Q: What is the starting design, and how does it sit on its target?

The target is an HD domain-containing protein from Methylibium, possibly just one domain of it: MEIPAPLPAGAVGPAASPGPLRAGPPRSFDEFERRLPRGAALASAGWAGQRAATLARRAGACDQLITAALVHDFARYFDGREEACVARRSADLLVDVFPAPVLEPMRCLDRQAARPADAGVEPAPRAITQGRRLRAYIDSASTCSDDLLLPWKTLLDIARRTSFDG

The binder is a 68-residue minibinder: PYSAEQKEQLKQRIRALVKAHLKKNHPGMSEAARADAAEFYDDYIDEVVDEGDIEEAFEFMRQLEAAV

Backbone model:
Amino acid sequence: MEIPAPLPAGAVGPAASPGPLRAGPPRSFDEFERRLPRGAALASAGWAGQRAATLARRAGACDQLITAALVHDFARYFDGREEACVARRSADLLVDVFPAPVLEPMRCLDRQAARPADAGVEPAPRAITQGRRLRAYIDSASTCSDDLLLPWKTLLDIARRTSFDG
Amino acid sequence: PYSAEQKEQLKQRIRALVKAHLKKNHPGMSEAARADAAEFYDDYIDEVVDEGDIEEAFEFMRQLEAAV
Repeated sequence: MEIPAPLPAGAVGPAASPGPLRAGPPRSFDEFERRLPRGAALASAGWAGQRAATLARRAGACDQLITAALVHDFARYFDGREEACVARRSADLLVDVFPAPVLEPMRCLDRQAARPADAGVEPAPRAITQGRRLRAYIDSASTCSDDLLLPWKTLLDIARRTSFDG
Repeated sequence: PYSAEQKEQLKQRIRALVKAHLKKNHPGMSEAARADAAEFYDDYIDEVVDEGDIEEAFEFMRQLEAAV
């Protein structure tokens, strides 16, 4: 038996078509985790976060940097936009999920493109250094063979430990 | 309201679409990596259809259909 058809394209119901997700930014690790498979399934780039996190883990990076690599493009999954500064936008969406040691490197990813007016606060030297390493993992992510990917469960366990829930 | 049979059929359709997406966009994926991805998606599919907002499951299906 065929599954009930989705709503016809021309017959949007009384509620306007909602955005790609049910609510605003995730407020907890569990909300983040629940939304991640949907975004990953829709991304044509083939799980750039999983690949980058795999490279970071295999290089011996700390859990915070592995997590930053894993979630660096979450904004792309959240709203579907291919706009610049995806890692900074991702950090902004995840402020209720992960603390500063995870998010600050993401905000320093394109340090040389950063403006002096960014918050007006000098980032910690550690965040700048980790941002450069994060850049390297992201830029190399496409070279990570699919058969070398670490399991999602392994990477998400690491991320949970770095979150406010961890 | 949806019956248990209808929910199971919805899950199976979404699983088929996920498999098509994986084959189209990740053709070099090893069997082990494919199994890990399938488990990752299966858990989400079960939760959203059985316990979550089923309209979210239909929206996910529509988005997969558009992507595949």

A: It has three helices and no reliable placement on the target. All structures and outcomes here are computed predictions, untested by experiment.

Q: With that design as the incumbent, the best so far, what do the binder mutations F40Y+Y41L+L64F do?

A: Predicted binding is reduced, so they are dropped. Helix 2 gains a hydroxyl at position 40 and loses a ring at 41, while helix 3 gains a ring. Neither design docks convincingly, so contacts cannot explain the difference.

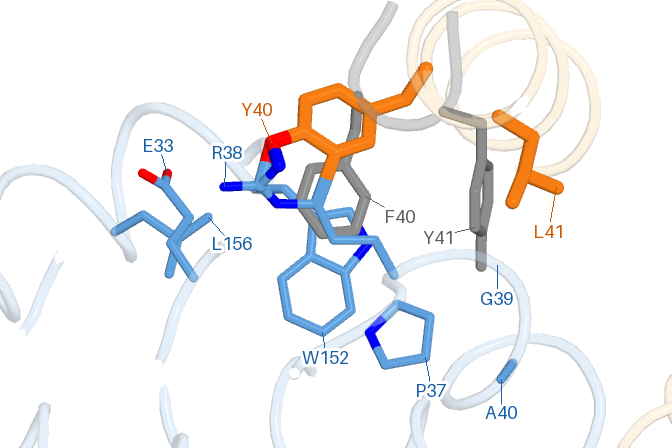
F40Y+Y41L near target Pro37, Arg38 and Trp152, with old side chains gray, new ones orange and target residues blue. These views use one predicted model apiece and draw its polar contacts as dashes; the description keeps to bonds found in a majority of the models.

Q: What about N25Q+A37Q?

A: This variant is expected to enhance affinity and becomes the incumbent. The binder now has a defined pose. Gln37 on helix 2 rests against target Trp47 and hydrogen-bonds to target Gln50 and Trp152, bonds an alanine side chain cannot make. Gln25 on helix 1 only grazes target Ser44, so Gln37 may matter more, though neither mutation is isolated.

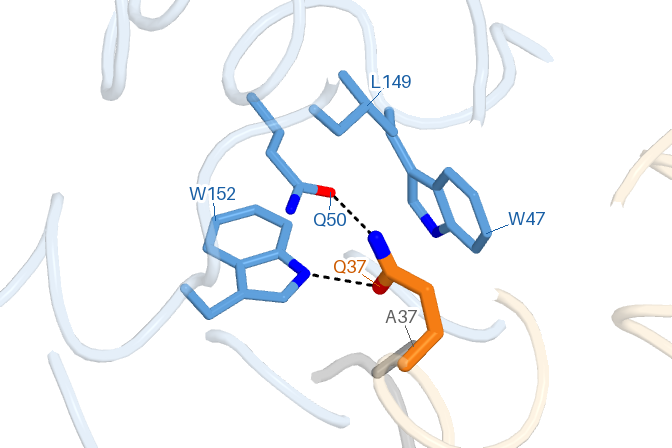
A37Q among target Trp47, Gln50, Leu149 and Trp152.

Q: And S30D+E59Q?

A: It is expected to reduce affinity, and the placement becomes uncertain. The binder's loop residue Ser30 hydrogen-bonds to target Asp147, which might repel an aspartate. Gln59 also removes a negative charge from helix 3 near target Arg38.

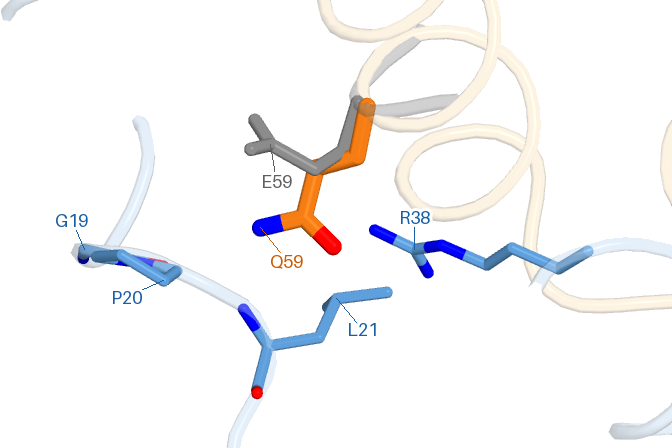
E59Q overlaid on the incumbent's pose, near target Pro20 and Arg38.

Q: How does Q9R+E47R+F60W fare?

A: Predicted binding is reduced, with no dependable pose. Binder Glu47 forms a salt bridge with target Arg34, so reversing its charge plausibly causes repulsion. Tryptophan may also crowd target Arg38, Ala41 and Leu42, where binder Phe60 fits.

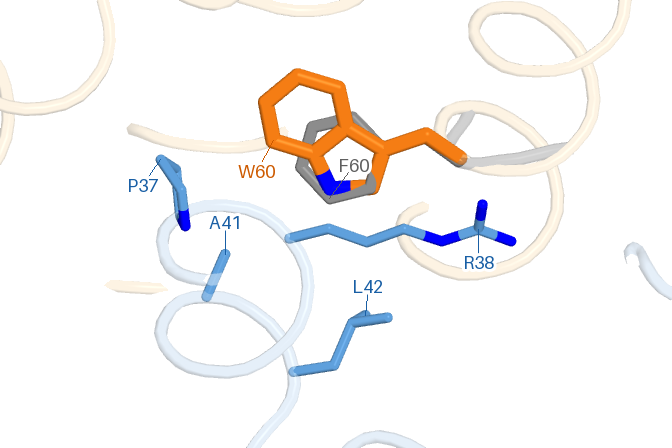
F60W overlaid on the incumbent's pose, beside target Arg38, Ala41 and Leu42.

Q: What happens with L17A+Y41E+Y44H?

A: Modelled binding is greatly reduced, and the pose is lost. In the incumbent, Tyr41 lies against target Pro37, Ala40 and Ala41, and Tyr44 against target Arg34, Pro37 and Arg38. Their replacements probably cover this surface poorly. Binder Leu17 makes no lasting target contact but might support the fold.

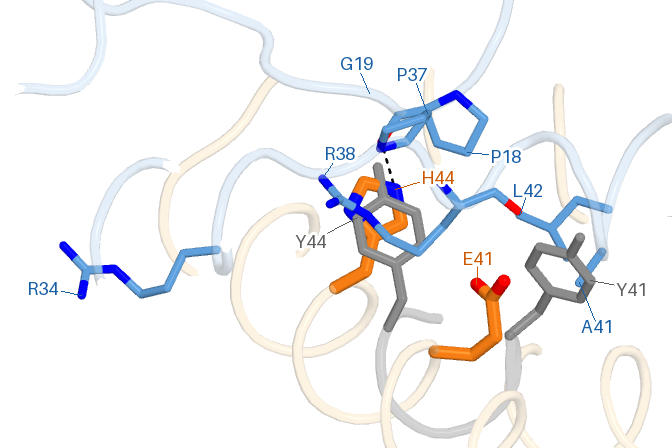
Y41E+Y44H near target Arg34, Pro37, Arg38 and Ala41.

Q: And H21L+H26A+Q63E?

A: Predicted binding is improved, and all three carry forward. On helix 3, Glu63 turns a hydrogen bond with target Arg38 into a salt bridge, and binder Glu59 joins it. That charge pairing may outweigh the losses, which include the histidines' hydrogen bonds to target Ala41 and Asp146.

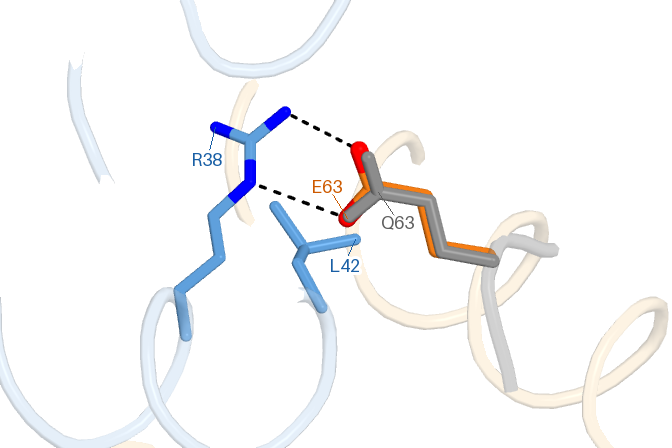
Q63E beside target Arg38 and Leu42.

Q: What does A20L+K23R do?

A: Predicted binding is essentially unchanged, so the incumbent stays. Both new helix 1 side chains reach target Met1, where the old ones have no stable partner. A chain end is often mobile, so touching it may be worth little.

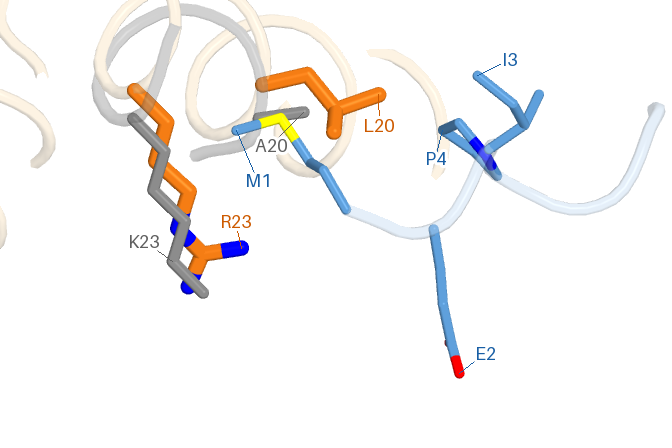
A20L+K23R near target Met1, Glu2 and Ile3.

Q: How about A20V+G28N+L64W?

A: This variant is expected to reduce affinity. Trp64 makes fuller contact than leucine, meeting target Ala41 and Leu42, but binder Phe60 loses target Ala41 and binder Tyr44 loses target Arg38. The bulky ring may displace useful packing.

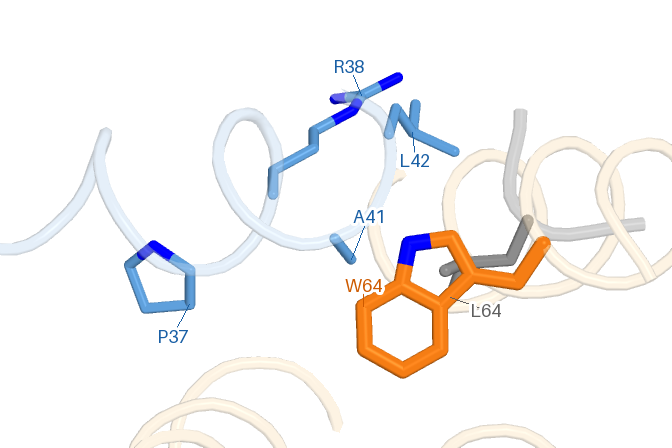
L64W beside target Arg38, Ala41 and Leu42.

Q: And Q37H+Y44R?

A: Predicted binding is sharply reduced, with no settled placement. Histidine may not reproduce the hydrogen bond from binder Gln37 to target Gln50, and Arg44 puts a positive charge where tyrosine lies against target Arg38.

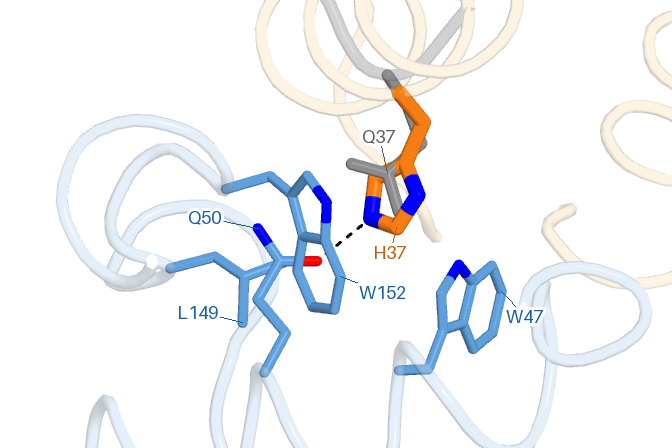
Q37H among target Trp47, Gln50 and Trp152.

Q: What comes of F40Y+E63S?

A: It is expected to reduce affinity greatly, and the docking becomes unreliable. Serine cannot keep the salt bridge to target Arg38. Tyrosine adds a hydroxyl where binder Phe40 meets a largely nonpolar patch, target Leu36, Pro37 and Trp152. Either could contribute.

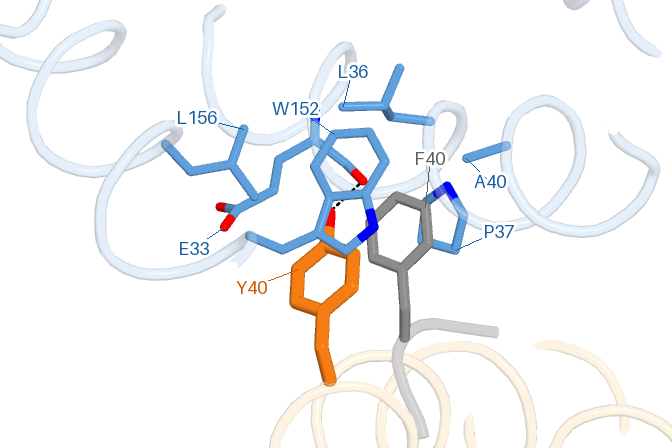
F40Y near target Leu36, Pro37 and Trp152.

Q: What about Q37Y+Y44L?

A: Computed binding is much reduced, without a clear pose. Tyrosine may be too bulky to replace glutamine beside target Gln50, while Leu44 lacks the flat ring that covers target Pro37 and Arg38.

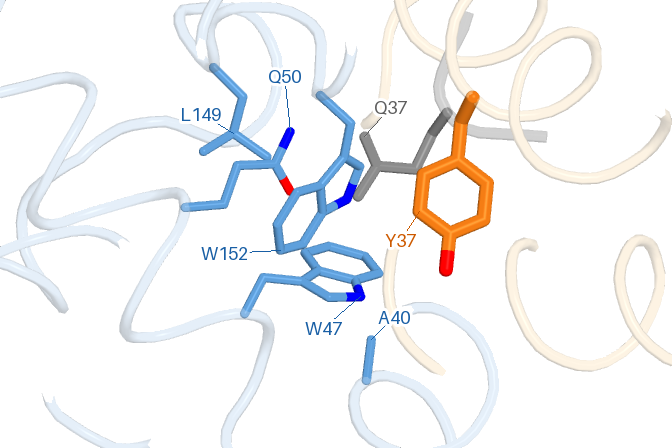
Q37Y overlaid on the incumbent's pose, near target Trp47, Gln50 and Trp152.

Q: And F40Y+R62L?

A: Predicted binding is reduced, though a pose survives. Tyr40 exchanges contact with target Leu36 for target Leu156, and Leu62 gives up arginine's light touch on target Val12 and Pro14. The drop is smaller than with F40Y+E63S, suggesting that E63S adds to that variant's loss.

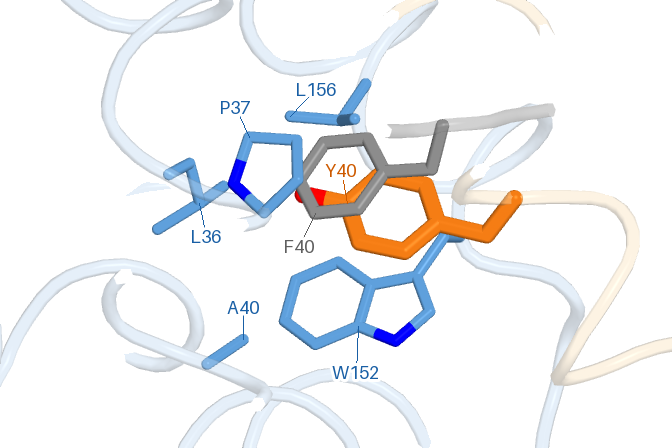
F40Y among target Leu36, Pro37, Trp152 and Leu156.

Q: How does Q25H+Q37T+E63Q compare?

A: Modelled binding is strongly reduced. The shorter Thr37 loses the bond to target Gln50, and Gln63 keeps a hydrogen bond to target Arg38 but no salt bridge. Binder Ala26 and Met29 also leave target Trp47. Weakening several anchors together may explain the size of the loss.

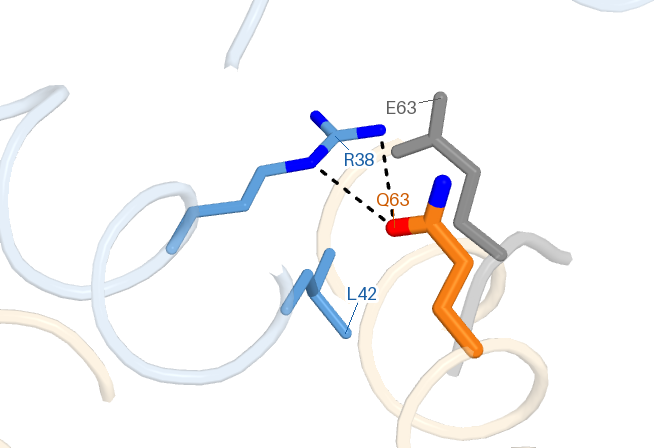
E63Q beside target Arg38 and Leu42.

Q: What does M29Y+Q37M+E63Q do?

A: It is expected to reduce affinity severely, leaving no trustworthy pose. Met37 has roughly glutamine's length but no amide for target Gln50, and Gln63 again removes a charge. Tyr29 puts a rigid ring where the loop's flexible methionine fits against target Trp47 and Asp146.

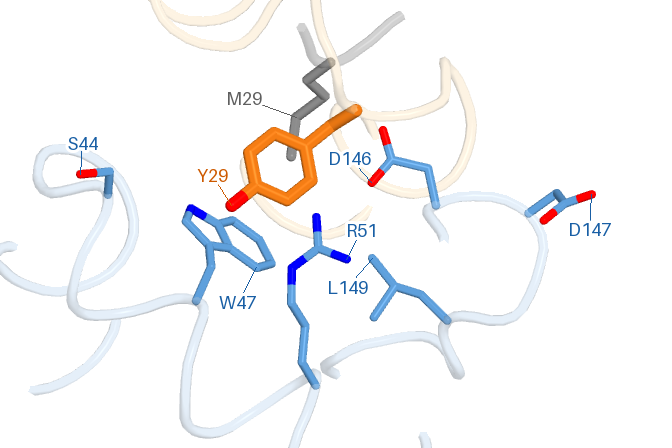
M29Y near target Trp47, Asp146 and Asp147.

Q: And Q37T+Y44G+F58I?

A: Predicted binding is greatly reduced, and the placement is uncertain. Besides shortening residue 37, this removes the rings that meet target Pro37 and Arg38 from helix 2, and target Leu7 and Val12 from helix 3. Glycine may also destabilize helix 2.

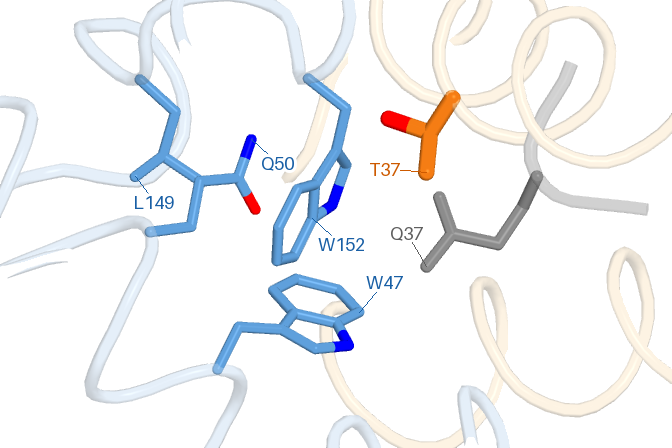
Q37T among target Trp47, Gln50 and Trp152.

Q: What about just Q37T+F58I?

A: Predicted binding is reduced, but less severely. The pose shifts: Thr37 contacts target Trp152 instead of bonding to target Gln50, and Ile58 has no lasting contact. Only Y44G separates this variant from the previous one, which supports a role for binder Tyr44.

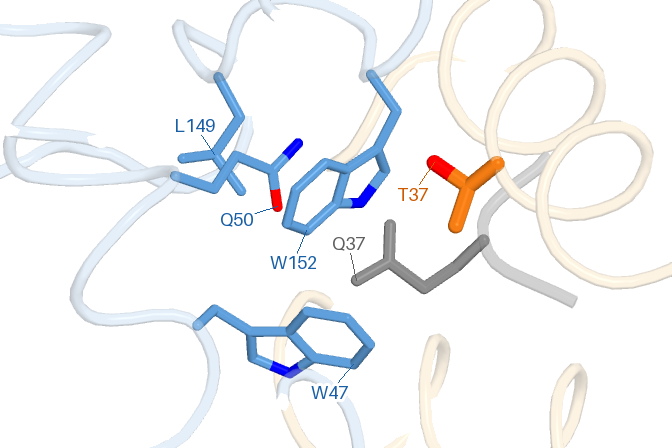
Q37T near target Gln50, Leu149 and Trp152.

Q: How does A33S+V48I fare?

A: This pair of helix 2 mutations is expected to enhance affinity, and both are kept. Where alanine only brushes target Asp147, Ser33 donates a hydrogen bond, a good match for a carboxylate. Ile48, larger than valine, just reaches target Arg34. Their contributions cannot be separated.

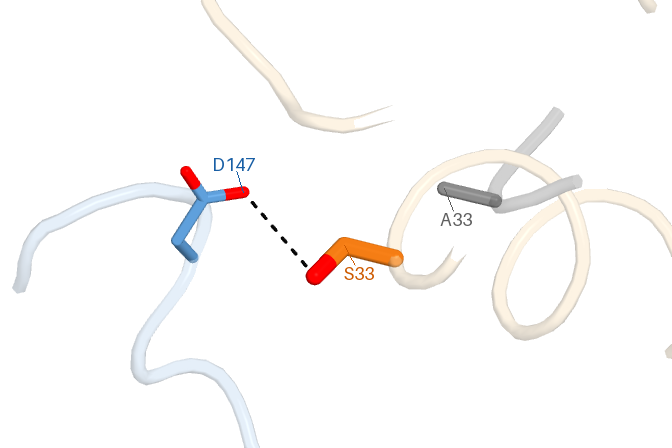
A33S beside target Asp147.

Q: And F40W+E59D+F60Y?

A: Predicted binding is improved, giving a new incumbent with a shifted pose. Trp40 keeps phenylalanine's contacts with target Leu36 and Trp152, adds target Arg38, Lys153 and Leu156, and hydrogen-bonds to target Glu33. Asp59 trades the salt bridge with target Arg38 for a hydrogen bond to target Ser17, while Tyr60 stays against that arginine. The indole's broad face and NH group plausibly help, though the three mutations come together.

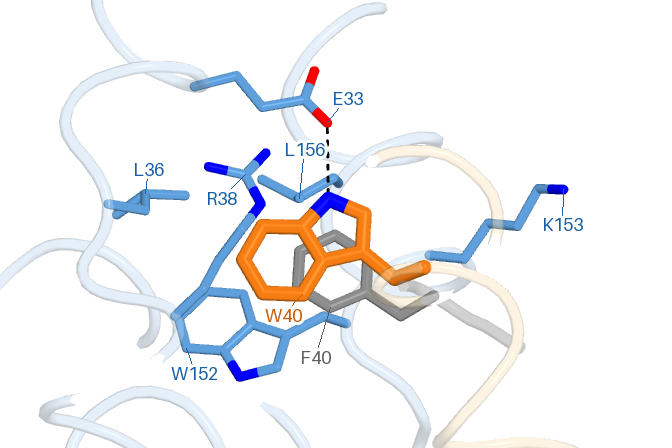
F40W with the old binder overlaid on the new pose, among target Glu33, Leu36, Arg38, Trp152, Lys153 and Leu156.

Q: What happens with D36F+Q37S?

A: Predicted binding is greatly reduced, and no firm pose remains. The incumbent's Gln37 bonds to target Gln50 and the backbone of target Leu149 and Leu150, a span probably beyond serine. Phe36 adds bulk where aspartate only skims target Pro151.

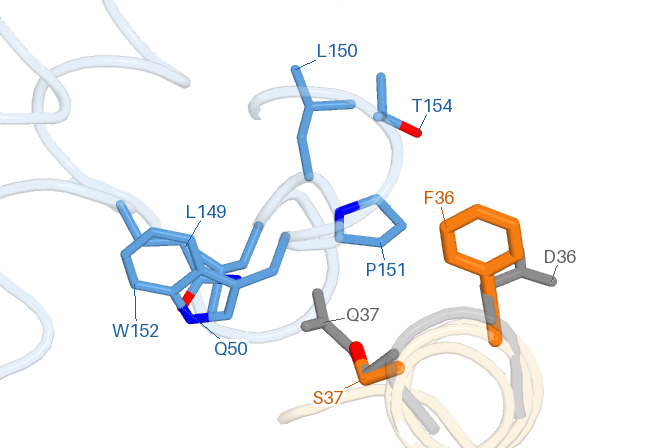
D36F+Q37S overlaid on the incumbent's pose, near target Gln50, Leu149, Leu150 and Pro151.

Q: Which design is best overall?

A: It carries H21L+N25Q+H26A+A33S+A37Q+F40W+V48I+E59D+F60Y+Q63E. Its predicted binding is greatly improved over the start, and its interface is modelled with confidence.

Its sequence is: PYSAEQKEQLKQRIRALVKALLKKQAPGMSEASRADQAEWYDDYIDEIVDEGDIEEAFDYMRELEAAV

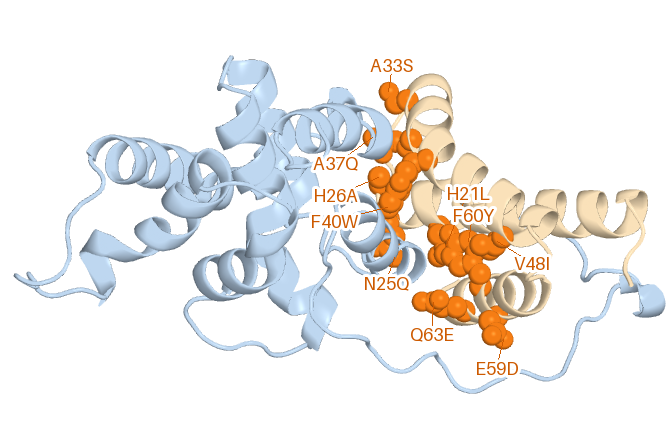
The final complex, with the target pale blue, the binder pale orange and side chains that differ from the start as orange spheres.

Q: What does this target want from a binder?

A: The predictions favor an interface centred on helix 2. Position 37 suits glutamine, whose amide reaches target Gln50 and nearby backbone. Every variant replacing it fares worse, though always with other mutations present. Position 40 suits tryptophan against target Leu36, Trp152 and Leu156, while binder Tyr41, Tyr44 and Tyr60 gather around target Arg38.

At the edges, they favor serines at 30 and 33 for target Asp147, aspartate at 43 for target Lys153, and phenylalanine at 58 for target Val12. Binder Leu22, Gln25 and Ala26 cover target Trp47. Glutamate is favored at 63, although in the final pose it rests against target Gly39 without its earlier salt bridge.

The predictions argue against stripping the rings from helix 2, shortening Gln37 or removing its amide, and placing like charges beside target Arg34, Arg38 or Asp147. Extra contact alone is no assurance of better predicted binding, especially when existing packing is lost in exchange.